# An antibody Fv against adenylate kinase isoenzyme 6

A lone arginine stands among the aspartates and glutamates of this site on adenylate kinase isoenzyme 6. The binder facing it is an antibody Fv, which is changed step by step, with each design built on the running best and compared with it. All structures and binding effects described here come from a structure prediction model, and none is measured in a laboratory.

Target sequence: MKRPNILLTGTPGVGKSTLGKELSTRTGLSYVNVGELAQEGQLYDGYDEEYQCPILDEDRVVDELDEKMEEGGVIVDYHGCDLFPERWFHIVFVLRTDNTQLYTRLESRGYTGKKLHDNVQCEIFQTIYEEAMEAYREEIVHQLPNNTPEELEQNLEQITQWTEQWIKDHN

Starting design: VH: QVQLVQSGAEVKKPGASVKVSCKASGYIGRFYLIHWVRQAPGQGLEWMGYIIFRRGRTKYNEKFKGKATMTSDTSASTAYMELSSLRSDDTAVYYCARSKRNSRAMDYWGQGTTVTVSS VL: DIVMTQSPSTLSASVGDRVTITCKASQSISLYLAWYQQKPGKAPKLLISDASKLQSGVPSRFSGSGSGTEFTLTISSLQPDDFATYFCQQIKTTPYTFGQGTKLEIK

The predicted pose of the binder on its target:
């Protein structure tokens, strides 16, 4: 049975992991958090002194996921989108969160200083959305607001319906 | 719609250096790699490395570490590759080529720059 | 480094012929394979990415297939414009190595 691959992307703090885990439960698709995968596998190639974070080893991340993505039925959760092969994903969702709410969420997660400011600014300028539109065909890229529990539920319903329809269309 | 225009042919003596430029028309993207590829006379293609155009981060073919230095100037929409300590076997055509970061296939190529190293 | 081996090195054919060029990788590269066409004195031109995805503007007589370690480029009915050298390239792991090339000549 063929099953779709979904990218959930957006600025840190927009609710990707909450949405992705619940979507996995509803659809049976496999949830993958790239940040956790990289940390567990030490999939890094250097360190970014300005942002105080490791630099992702793109080749190793792709190697770790390639077989699973070929099998299909994967939800990938990551704040970037420009390193993954275009053929991996059947649909891309860019989650969006209002600036004030994003600031509060990131601050509560321990973001401070330049890192906090730059991530909020990234969301203000729609940086992840623009990256997705450049990396993928525009017809598979969708923005979803994710500010409230009601919006989360609406997103889950819409994505679940899309997933079920995709499976019908390809089986 | 992207054009890559490279600097003109160079004739150099052994031991010299050369800096080849690659100017991108009109587009300054966060998501593009500029690759450098060489082709010795009558030979195949050899990948030398890439630069992430906007970030300046590089990845080199180990064979060319210490020989080639790749840089970018985003304000001038130009990538550069410098070859040092030139030898006669550095004689080749040097191409720049663009790819999206996530596709890696080189969809637009510069016209090539011939570098001739002779005594 | 992943070694890419093309066969044949030289291929003679006539207009209208169906030709196939093969490319073998020294280890699995999944679908991370591109094909390029190069004419004398010119830069290479991308024909196919992801083993089988035809680049925009490339004639439909060109096709690619394969995965893992073995790949093919097929031209279903040769045209005069197709006499050139063809290169495969793996783009899975740096260094992104090319095959040695296949020269397609008029018979």
């Amino acid at each position: 049975m063929k099953r779709p691959n979904i990218l959930l992307t957006g600025t840190p703090g927009v609710g990707k992991s909450t949405l992705g885990k619940e979507l996995s439960t509803r659809t049976g698709l496999s949830y993958v958090n790239v940040g956790e995968l990289a940390q567990e596998g030490q999939l890094y190639d250097g360190y970014d002194e300005e942002y105080q974070c490791p630099i992702l080893d793109e080749d190793r991340v792709v190697d770790e996921l390639d077989e699973k993505m070929e099998e299909g039925g994967v939800i990938v959760d990551y704040h970037g989108c420009d390193l993954f092969p275009e053929r991996w994903f059947h649909i891309v969702f860019v989650l969006r969160t209002d600036n004030t709410q994003l600031y509060t969420r990131l601050e509560s997660r321990g973001y401070t200083g330049k890192k906090l400011h730059d991530n909020v600014q990234c969301e203000i300028f729609q940086t992840i959305y623009e990256e997705a539109m450049e990396a993928y065909r525009e017809e598979i890229v969708h923005q979803l607001p994710n500010n409230t529990p009601e919006e989360l539920e609406q997103n889950l319903e819409q994505i679940t319906q899309w997933t079920e329809q995709w499976i019908k269309d390809h089986n | 719609q992207v054009q890559l225009v490279q600097s003109g042919a160079e004739v150099k003596k052994p031991g010299a250096s050369v800096k080849v430029s690659c100017k991108a028309s009109g587009y300054i993207g966060r998501f593009y790699l500029i690759h450098w590829v060489r082709q010795a006379p009558g030979q195949g293609l050899e990948w030398m490395g890439y630069i992430i155009f906007r970030r300046g981060r590089t990845k080199y073919n180990e064979k060319f570490k210490g020989k080639a230095t790749m840089t970018s100037d985003t304000s001038a929409s130009t990538a550069y590759m410098e070859l040092s300590s030139l030898r006669s076997d550095d004689t080749a055509v040097y191409y720049c080529a663009r790819s999206k970061r996530n596709s890696r296939a080189m969809d637009y190529w510069g016209q090539g720059t011939t570098v001739t190293v002779s005594s | 480094d992943i070694v890419m081996t093309q066969s044949p090195s030289t291929l003679s054919a006539s207009v209208g012929d169906r030709v196939t060029i093969t490319c073998k990788a020294s280890q699995s590269i999944s679908l991370y394979l591109a094909w390029y066409q190069q004419k004398p004195g010119k830069a290479p031109k991308l024909l196919i990415s992801d083993a089988s995805k035809l680049q925009s503007g490339v004639p439909s007589r060109f096709s690619g297939s394969g995965s893992g370690t073995e790949f093919t480029l097929t031209i279903s009915s040769l045209q005069p414009d197709d006499f050139a050298t063809y290169f495969c390239q793996q783009i899975k792991t740096t260094p992104y190595t090319f095959g040695q090339g296949t020269k397609l000549e008029i018979k």

Binder residues are labelled heavy or light, and all others belong to the target. Numbering runs sequentially along each chain rather than following an antibody scheme.

The arginine, R87, pairs with light D50 and lies against light L31 and light Y32. Around it, basic binder side chains meet target acids: heavy K59 reaches D45, heavy R101 reaches E58 and D82, heavy R104 reaches D59, and light K92 reaches D63.

## The loop and helix around R87

The first design, heavy N102T, comes out behind in the prediction. In CDR-H3, heavy N102 rests against D82 and L83, shares a backbone hydrogen bond with D82, and hydrogen-bonds to the backbone of F84 and A135. Threonine touches D82 and F84 but trades those bonds for a backbone bond to E86, which loses its salt bridge to light K53. The shorter, branched side chain probably cannot reproduce the reach of the asparagine amide.

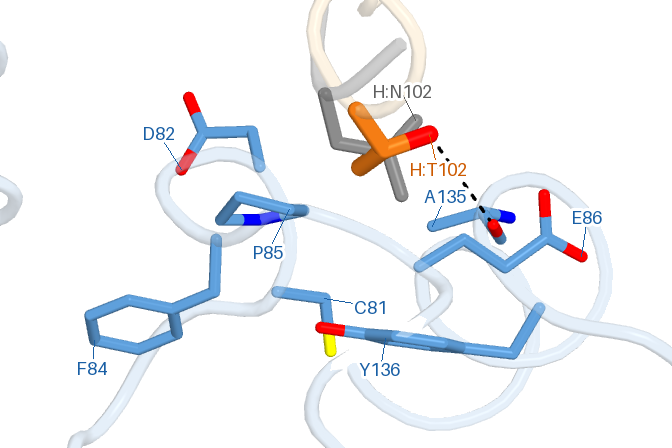
Heavy N102T near D82, F84, E86 and A135, with the old side chain in gray, the new one in orange and target residues in blue. These views use one predicted model apiece and draw its polar contacts as dashes; a bond that most other predictions lack is treated as absent in the text.

Light Y96N scores level with the starting design and is not kept. This CDR-L3 tyrosine only grazes D59, and asparagine finds no stable partner. Elsewhere, new links form to E58, W88 and D59, while the salt bridges from light D50 to R87 and from light K53 to E86 disappear. These shifts may offset one another.

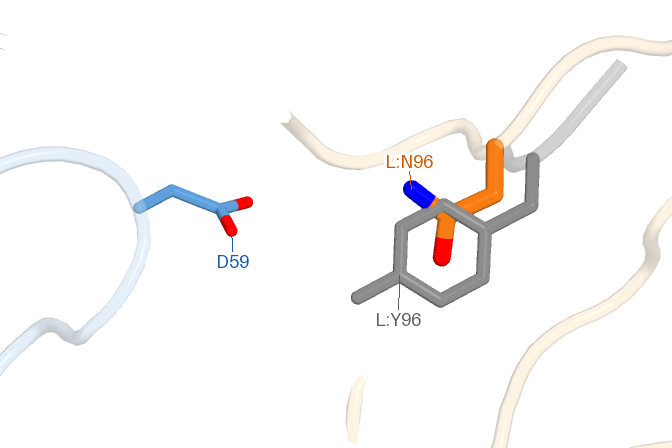
Light Y96N beside target D59.

With light Y32I + light D50E, the modelled interface deteriorates. Light Y32, in CDR-L1, normally lies across V62, D66, P85 and R87 and hydrogen-bonds to D66 and R87, while light D50 offers R87 an opposite charge from CDR-L2. The model cannot place this variant reliably, so its contacts are unknown. Isoleucine lacks the ring and hydroxyl, and glutamate extends the charge farther out, so either change could be responsible.

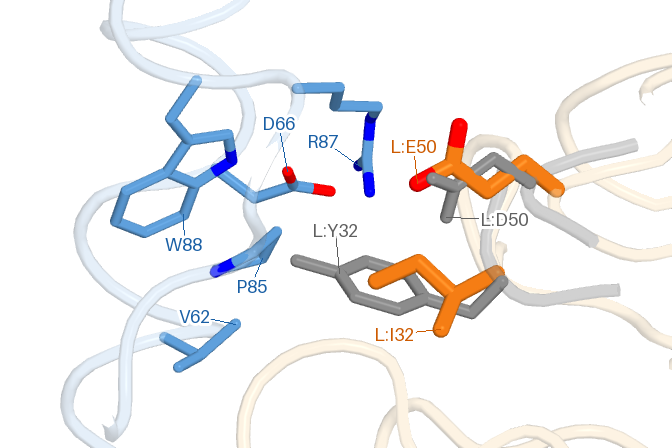
Light Y32I + light D50E with target V62, D66, P85, R87 and W88.

## The acidic helices and the loop at D82

Heavy Y27H + light S30R brings a predicted gain and becomes the running best. In CDR-H1, histidine gives up the tyrosine's hydrogen bond to E134 and makes no lasting contact. In CDR-L1, the serine's hydrogen bonds to D66 and E70 become salt bridges, and the arginine lies along D66 and E67, although light Y32 loses touch with V62. A long, positive side chain against an acidic helix is a plausible source of the gain, but the two changes are not separated here.

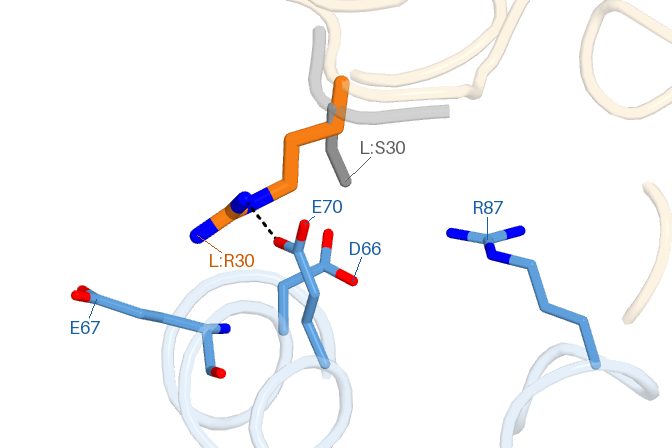
Light S30R with target D66, E67, E70 and R87.

On this new background, heavy N102T scores below the running best. Threonine again exchanges the hydrogen bonds to D82, F84 and A135 for a backbone bond to E86, and of its packing partners only F84 remains. Heavy R57 gains a salt bridge to D45, but light K53 parts from E86 and heavy R101 no longer rests against E58.

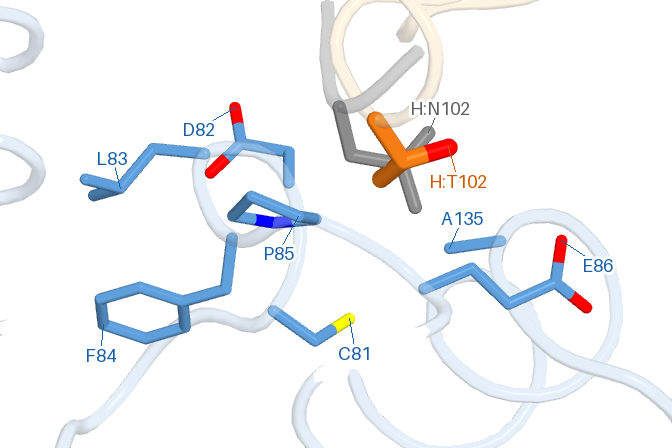
Heavy N102T beside the target stretch from C81 to E86, with A135.

Heavy F31K leaves predicted affinity about where it is. The CDR-H1 phenylalanine lies against D82 and E131, whereas lysine touches only D82 and forms no salt bridge. Placing a positive charge near acids evidently does not guarantee a pairing. The phenylalanine stays.

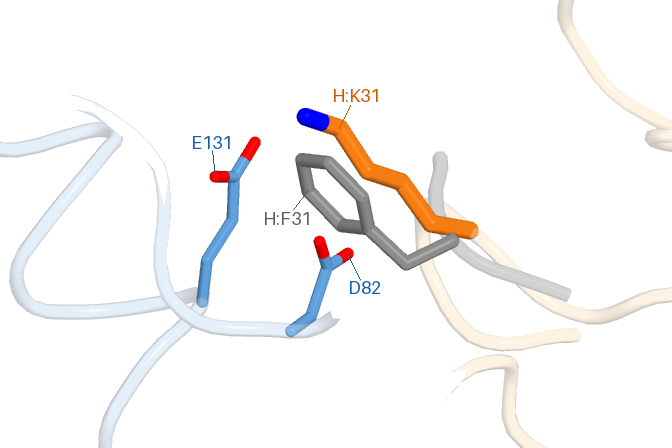
Heavy F31K with target D82 and E131.

The next design, heavy H27Y + heavy N102T, is a predicted loss. The restored tyrosine recovers its hydrogen bond to E134, while threonine sits against D82 and F84 without the asparagine's bonds to the target backbone. Since heavy N102T alone already falls behind on this background, it is the likely cause, and the recovered bond does not appear to compensate.

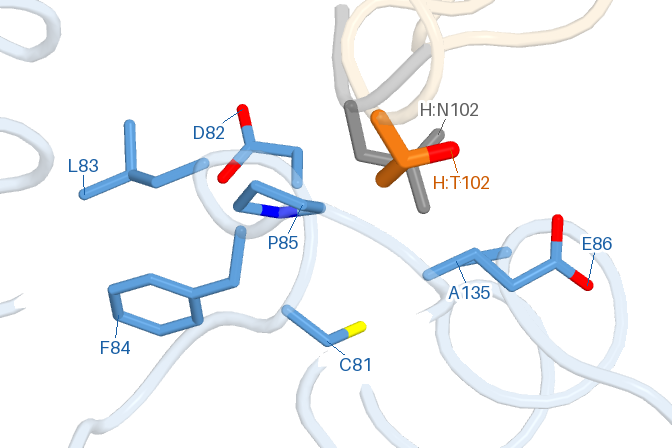
Heavy N102T among target D82, L83, F84 and A135.

With heavy K100H + heavy N102H, predicted affinity decreases sharply. In the running best, heavy K100 hydrogen-bonds to the backbone of E134, and heavy N102 to that of D82, F84 and A135. The variant yields no trustworthy bound arrangement. Rigid rings may fit poorly where slimmer side chains reach the backbone, and a positive charge is largely lost too, but neither change can be singled out.

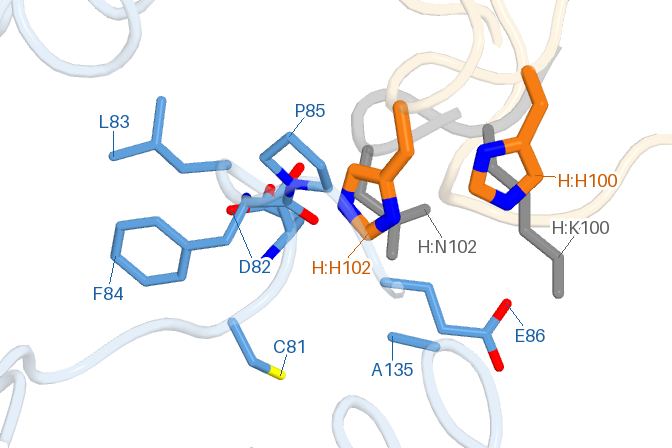
Heavy K100H + heavy N102H with target C81 through E86 and A135.

## The acids at E58 and D59 and their neighbours

Light T94K comes out ahead in the prediction and is carried forward. The CDR-L3 threonine scarcely reaches D59, whereas lysine forms salt bridges with E58 and D59. Heavy R57 also picks up a salt bridge to D45. Length and charge together seem to turn a nearly idle position into a useful one, because this lysine, unlike the one at heavy position 31, finds acids to pair with.

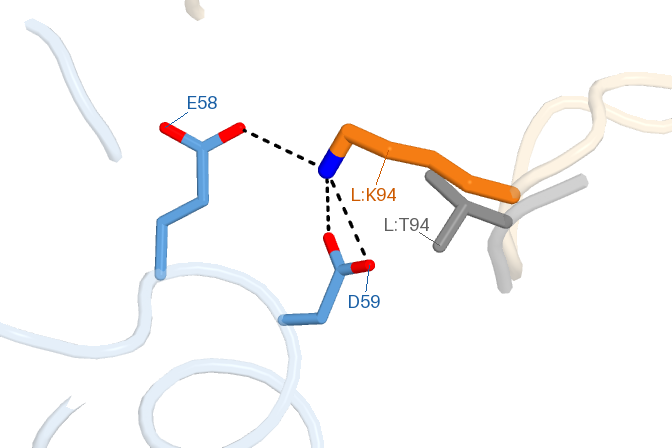
Light T94K with target E58 and D59.

Heavy N102T, now made alongside light K94, gives a predicted loss. Threonine keeps contact with D82 and F84 but leaves L83, and a backbone bond to E86 again replaces the asparagine's hydrogen bonds. Added charge pairing elsewhere does not seem to relax the requirements of this position.

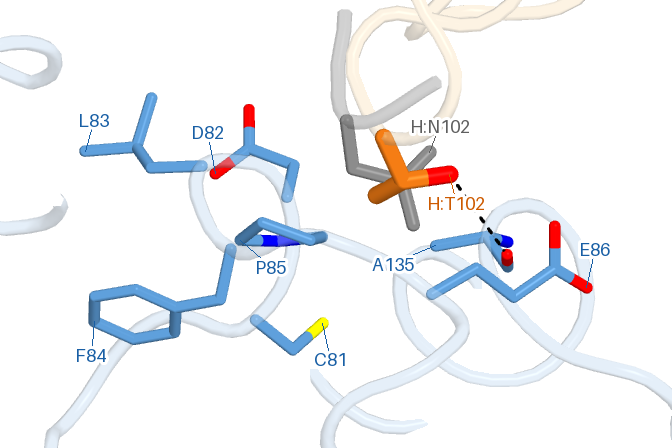
Heavy N102T with target D82, L83, F84, E86 and A135.

Light R30S + light K53T scores below the running best. Serine offers only a hydrogen bond to D66, where arginine lies along D66 and E67 and pairs with E70. In CDR-L2, threonine loses the lysine's salt bridge to E86 and finds nothing in its place. Each change removes a positive charge facing an acid, so both may contribute.

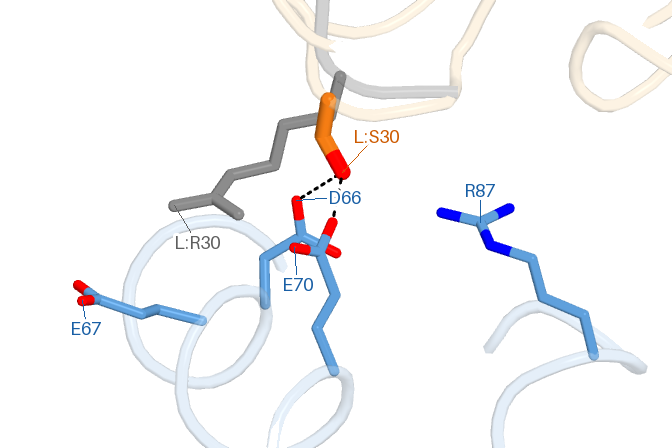
Light R30S beside target D66, E67, E70 and R87.

Heavy N102V + heavy R104K comes out far behind in the prediction. Valine touches D82 and F84 but makes none of the asparagine's hydrogen bonds, while lysine preserves the arginine's salt bridge to D59. Light Y96 gains a hydrogen bond to D59, and heavy R57 loses its salt bridge to D45. The threonine results cast suspicion on valine, which is similarly branched, although a cost from the lysine cannot be excluded.

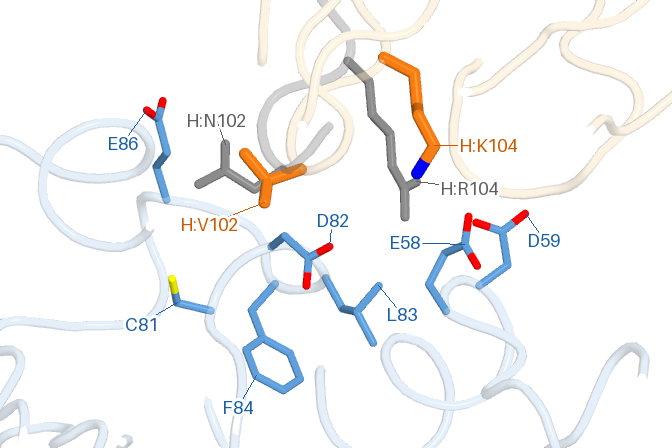
Heavy N102V + heavy R104K with target E58, D59, D82, L83 and F84.

## The helix bearing E131 and E134

Heavy F31D makes little difference to the prediction and is not retained. Aspartate only brushes D82, giving up the ring's packing there and on E131. Heavy R30 switches its salt bridge from E131 to E130, and heavy R57 loses its pairing with D45. With aromatic, basic and acidic residues faring alike, heavy position 31 appears permissive.

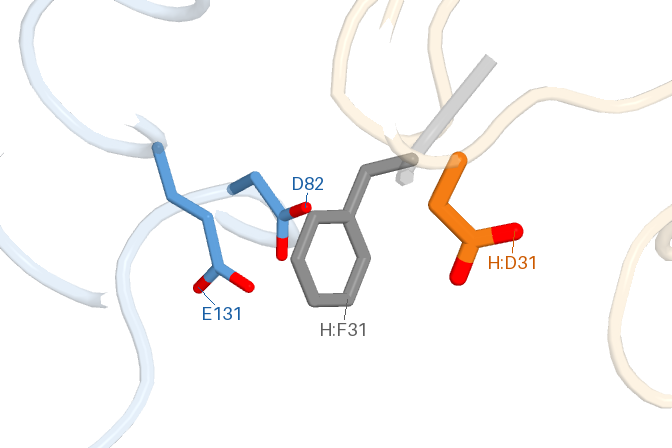
Heavy F31D with target D82 and E131.

For heavy Y32H, the modelled interface holds steady, and the running best is unchanged. Either ring makes only glancing contact with E134, so there is probably little to lose at this CDR-H1 position. Heavy H27 gains a hydrogen bond to E134 without a clear predicted benefit.

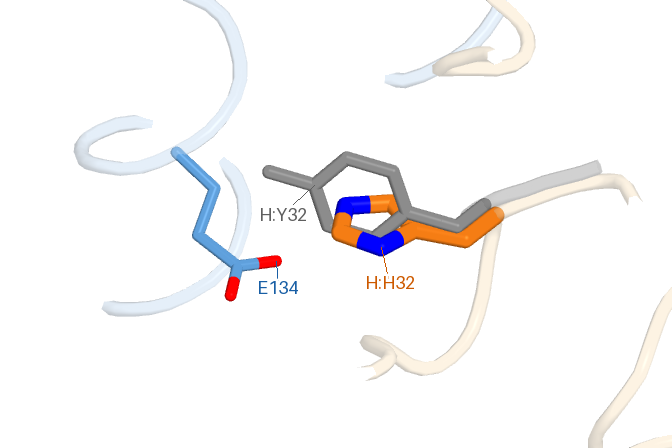
Heavy Y32H beside target E134.

## The flanks at R87, I55 and E70

Predicted affinity decreases with light L31I + light D50N. Isoleucine lies against R87 as leucine does, but the neutral asparagine loses the aspartate's salt bridge to it. New salt bridges from heavy R55 to E131 and heavy R57 to D48 accompany lost contacts at D45, F84 and E86. Removing the countercharge for R87 may matter, yet that bridge also vanishes with light Y96N at no clear cost, so it is an incomplete explanation.

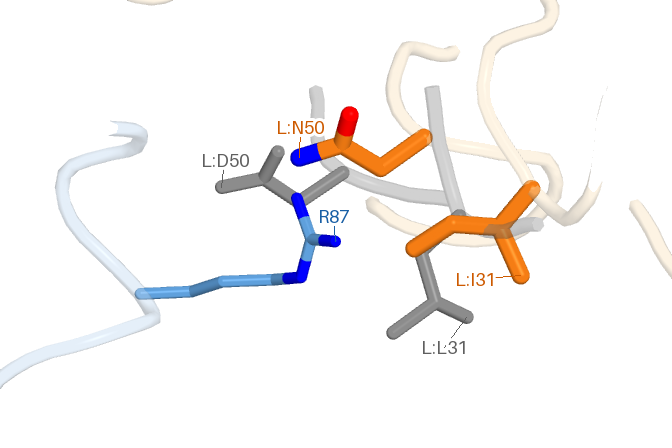
Light L31I + light D50N around target R87.

Heavy R57H produces a large predicted gain and becomes the running best. The CDR-H2 arginine touches I55 and holds D45 through a salt bridge and a hydrogen bond to its backbone. Histidine releases D45 and settles against D48 and I55 on the target's strands. Hydrogen bonds appear from heavy Y32 to E134, and from heavy R101 and heavy R104 to the backbone of L56 and E58 respectively, while light Y32 loses contact with P85. The compact ring may let the heavy chain seat more closely, which could outweigh the lost charge pair.

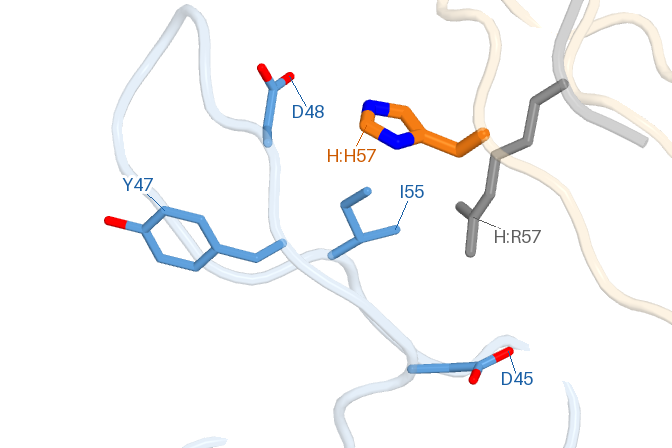
Heavy R57H with target D45, Y47, D48 and I55.

Light R30Y falls behind the running best in the prediction. Tyrosine still rests against D66, but the salt bridge to E70 is gone. As this change is made alone, it suggests that the acidic helix favors the arginine's charge and that bulk is no substitute.

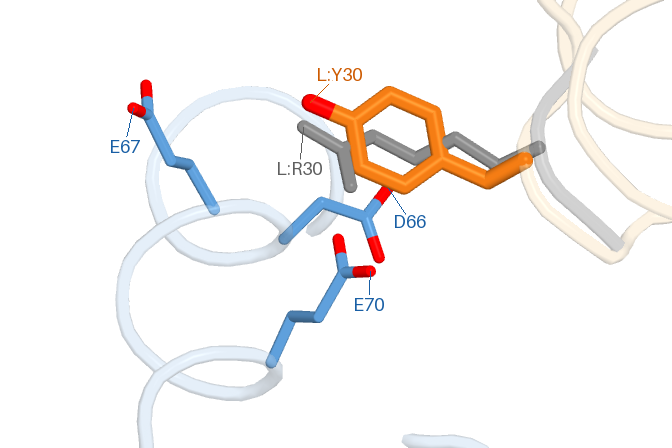
Light R30Y with target D66, E67 and E70.

## The whole interface

The best design overall is heavy Y27H + heavy R57H + light S30R + light T94K. It scores far above the start in the prediction, and its interface is modelled with confidence.

Final design: VH: QVQLVQSGAEVKKPGASVKVSCKASGHIGRFYLIHWVRQAPGQGLEWMGYIIFRRGHTKYNEKFKGKATMTSDTSASTAYMELSSLRSDDTAVYYCARSKRNSRAMDYWGQGTTVTVSS VL: DIVMTQSPSTLSASVGDRVTITCKASQSIRLYLAWYQQKPGKAPKLLISDASKLQSGVPSRFSGSGSGTEFTLTISSLQPDDFATYFCQQIKTKPYTFGQGTKLEIK

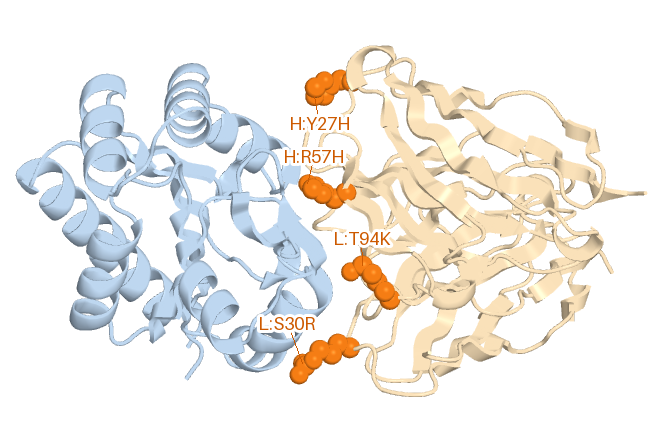
The final complex, with the target in pale blue, the binder in pale orange and side chains that differ from the start as orange spheres.

The predictions favor a binder that reaches the target's acids with long, positive side chains: arginine at light 30 for E70, and lysine at light 94 for D57, E58 and D59. Heavy R101 and heavy R104 make similar pairings, though neither is tested alone. At heavy 102 they favor asparagine, which bonds to the backbone around D82 and F84. At heavy 57 they prefer a compact histidine against D48 and I55 to arginine, so fit can count for more than charge even on this acidic surface. Around R87 they support keeping the aromatic light Y32 and the acidic light D50, with light K53 facing E86, although that evidence comes from paired changes.

Heavy 31, heavy 32 and light 96 tolerate the replacements tried. The changes to avoid, by these predictions, are threonine at heavy 102, probably valine or histidine there as well, and removal of the positive charge at light 30.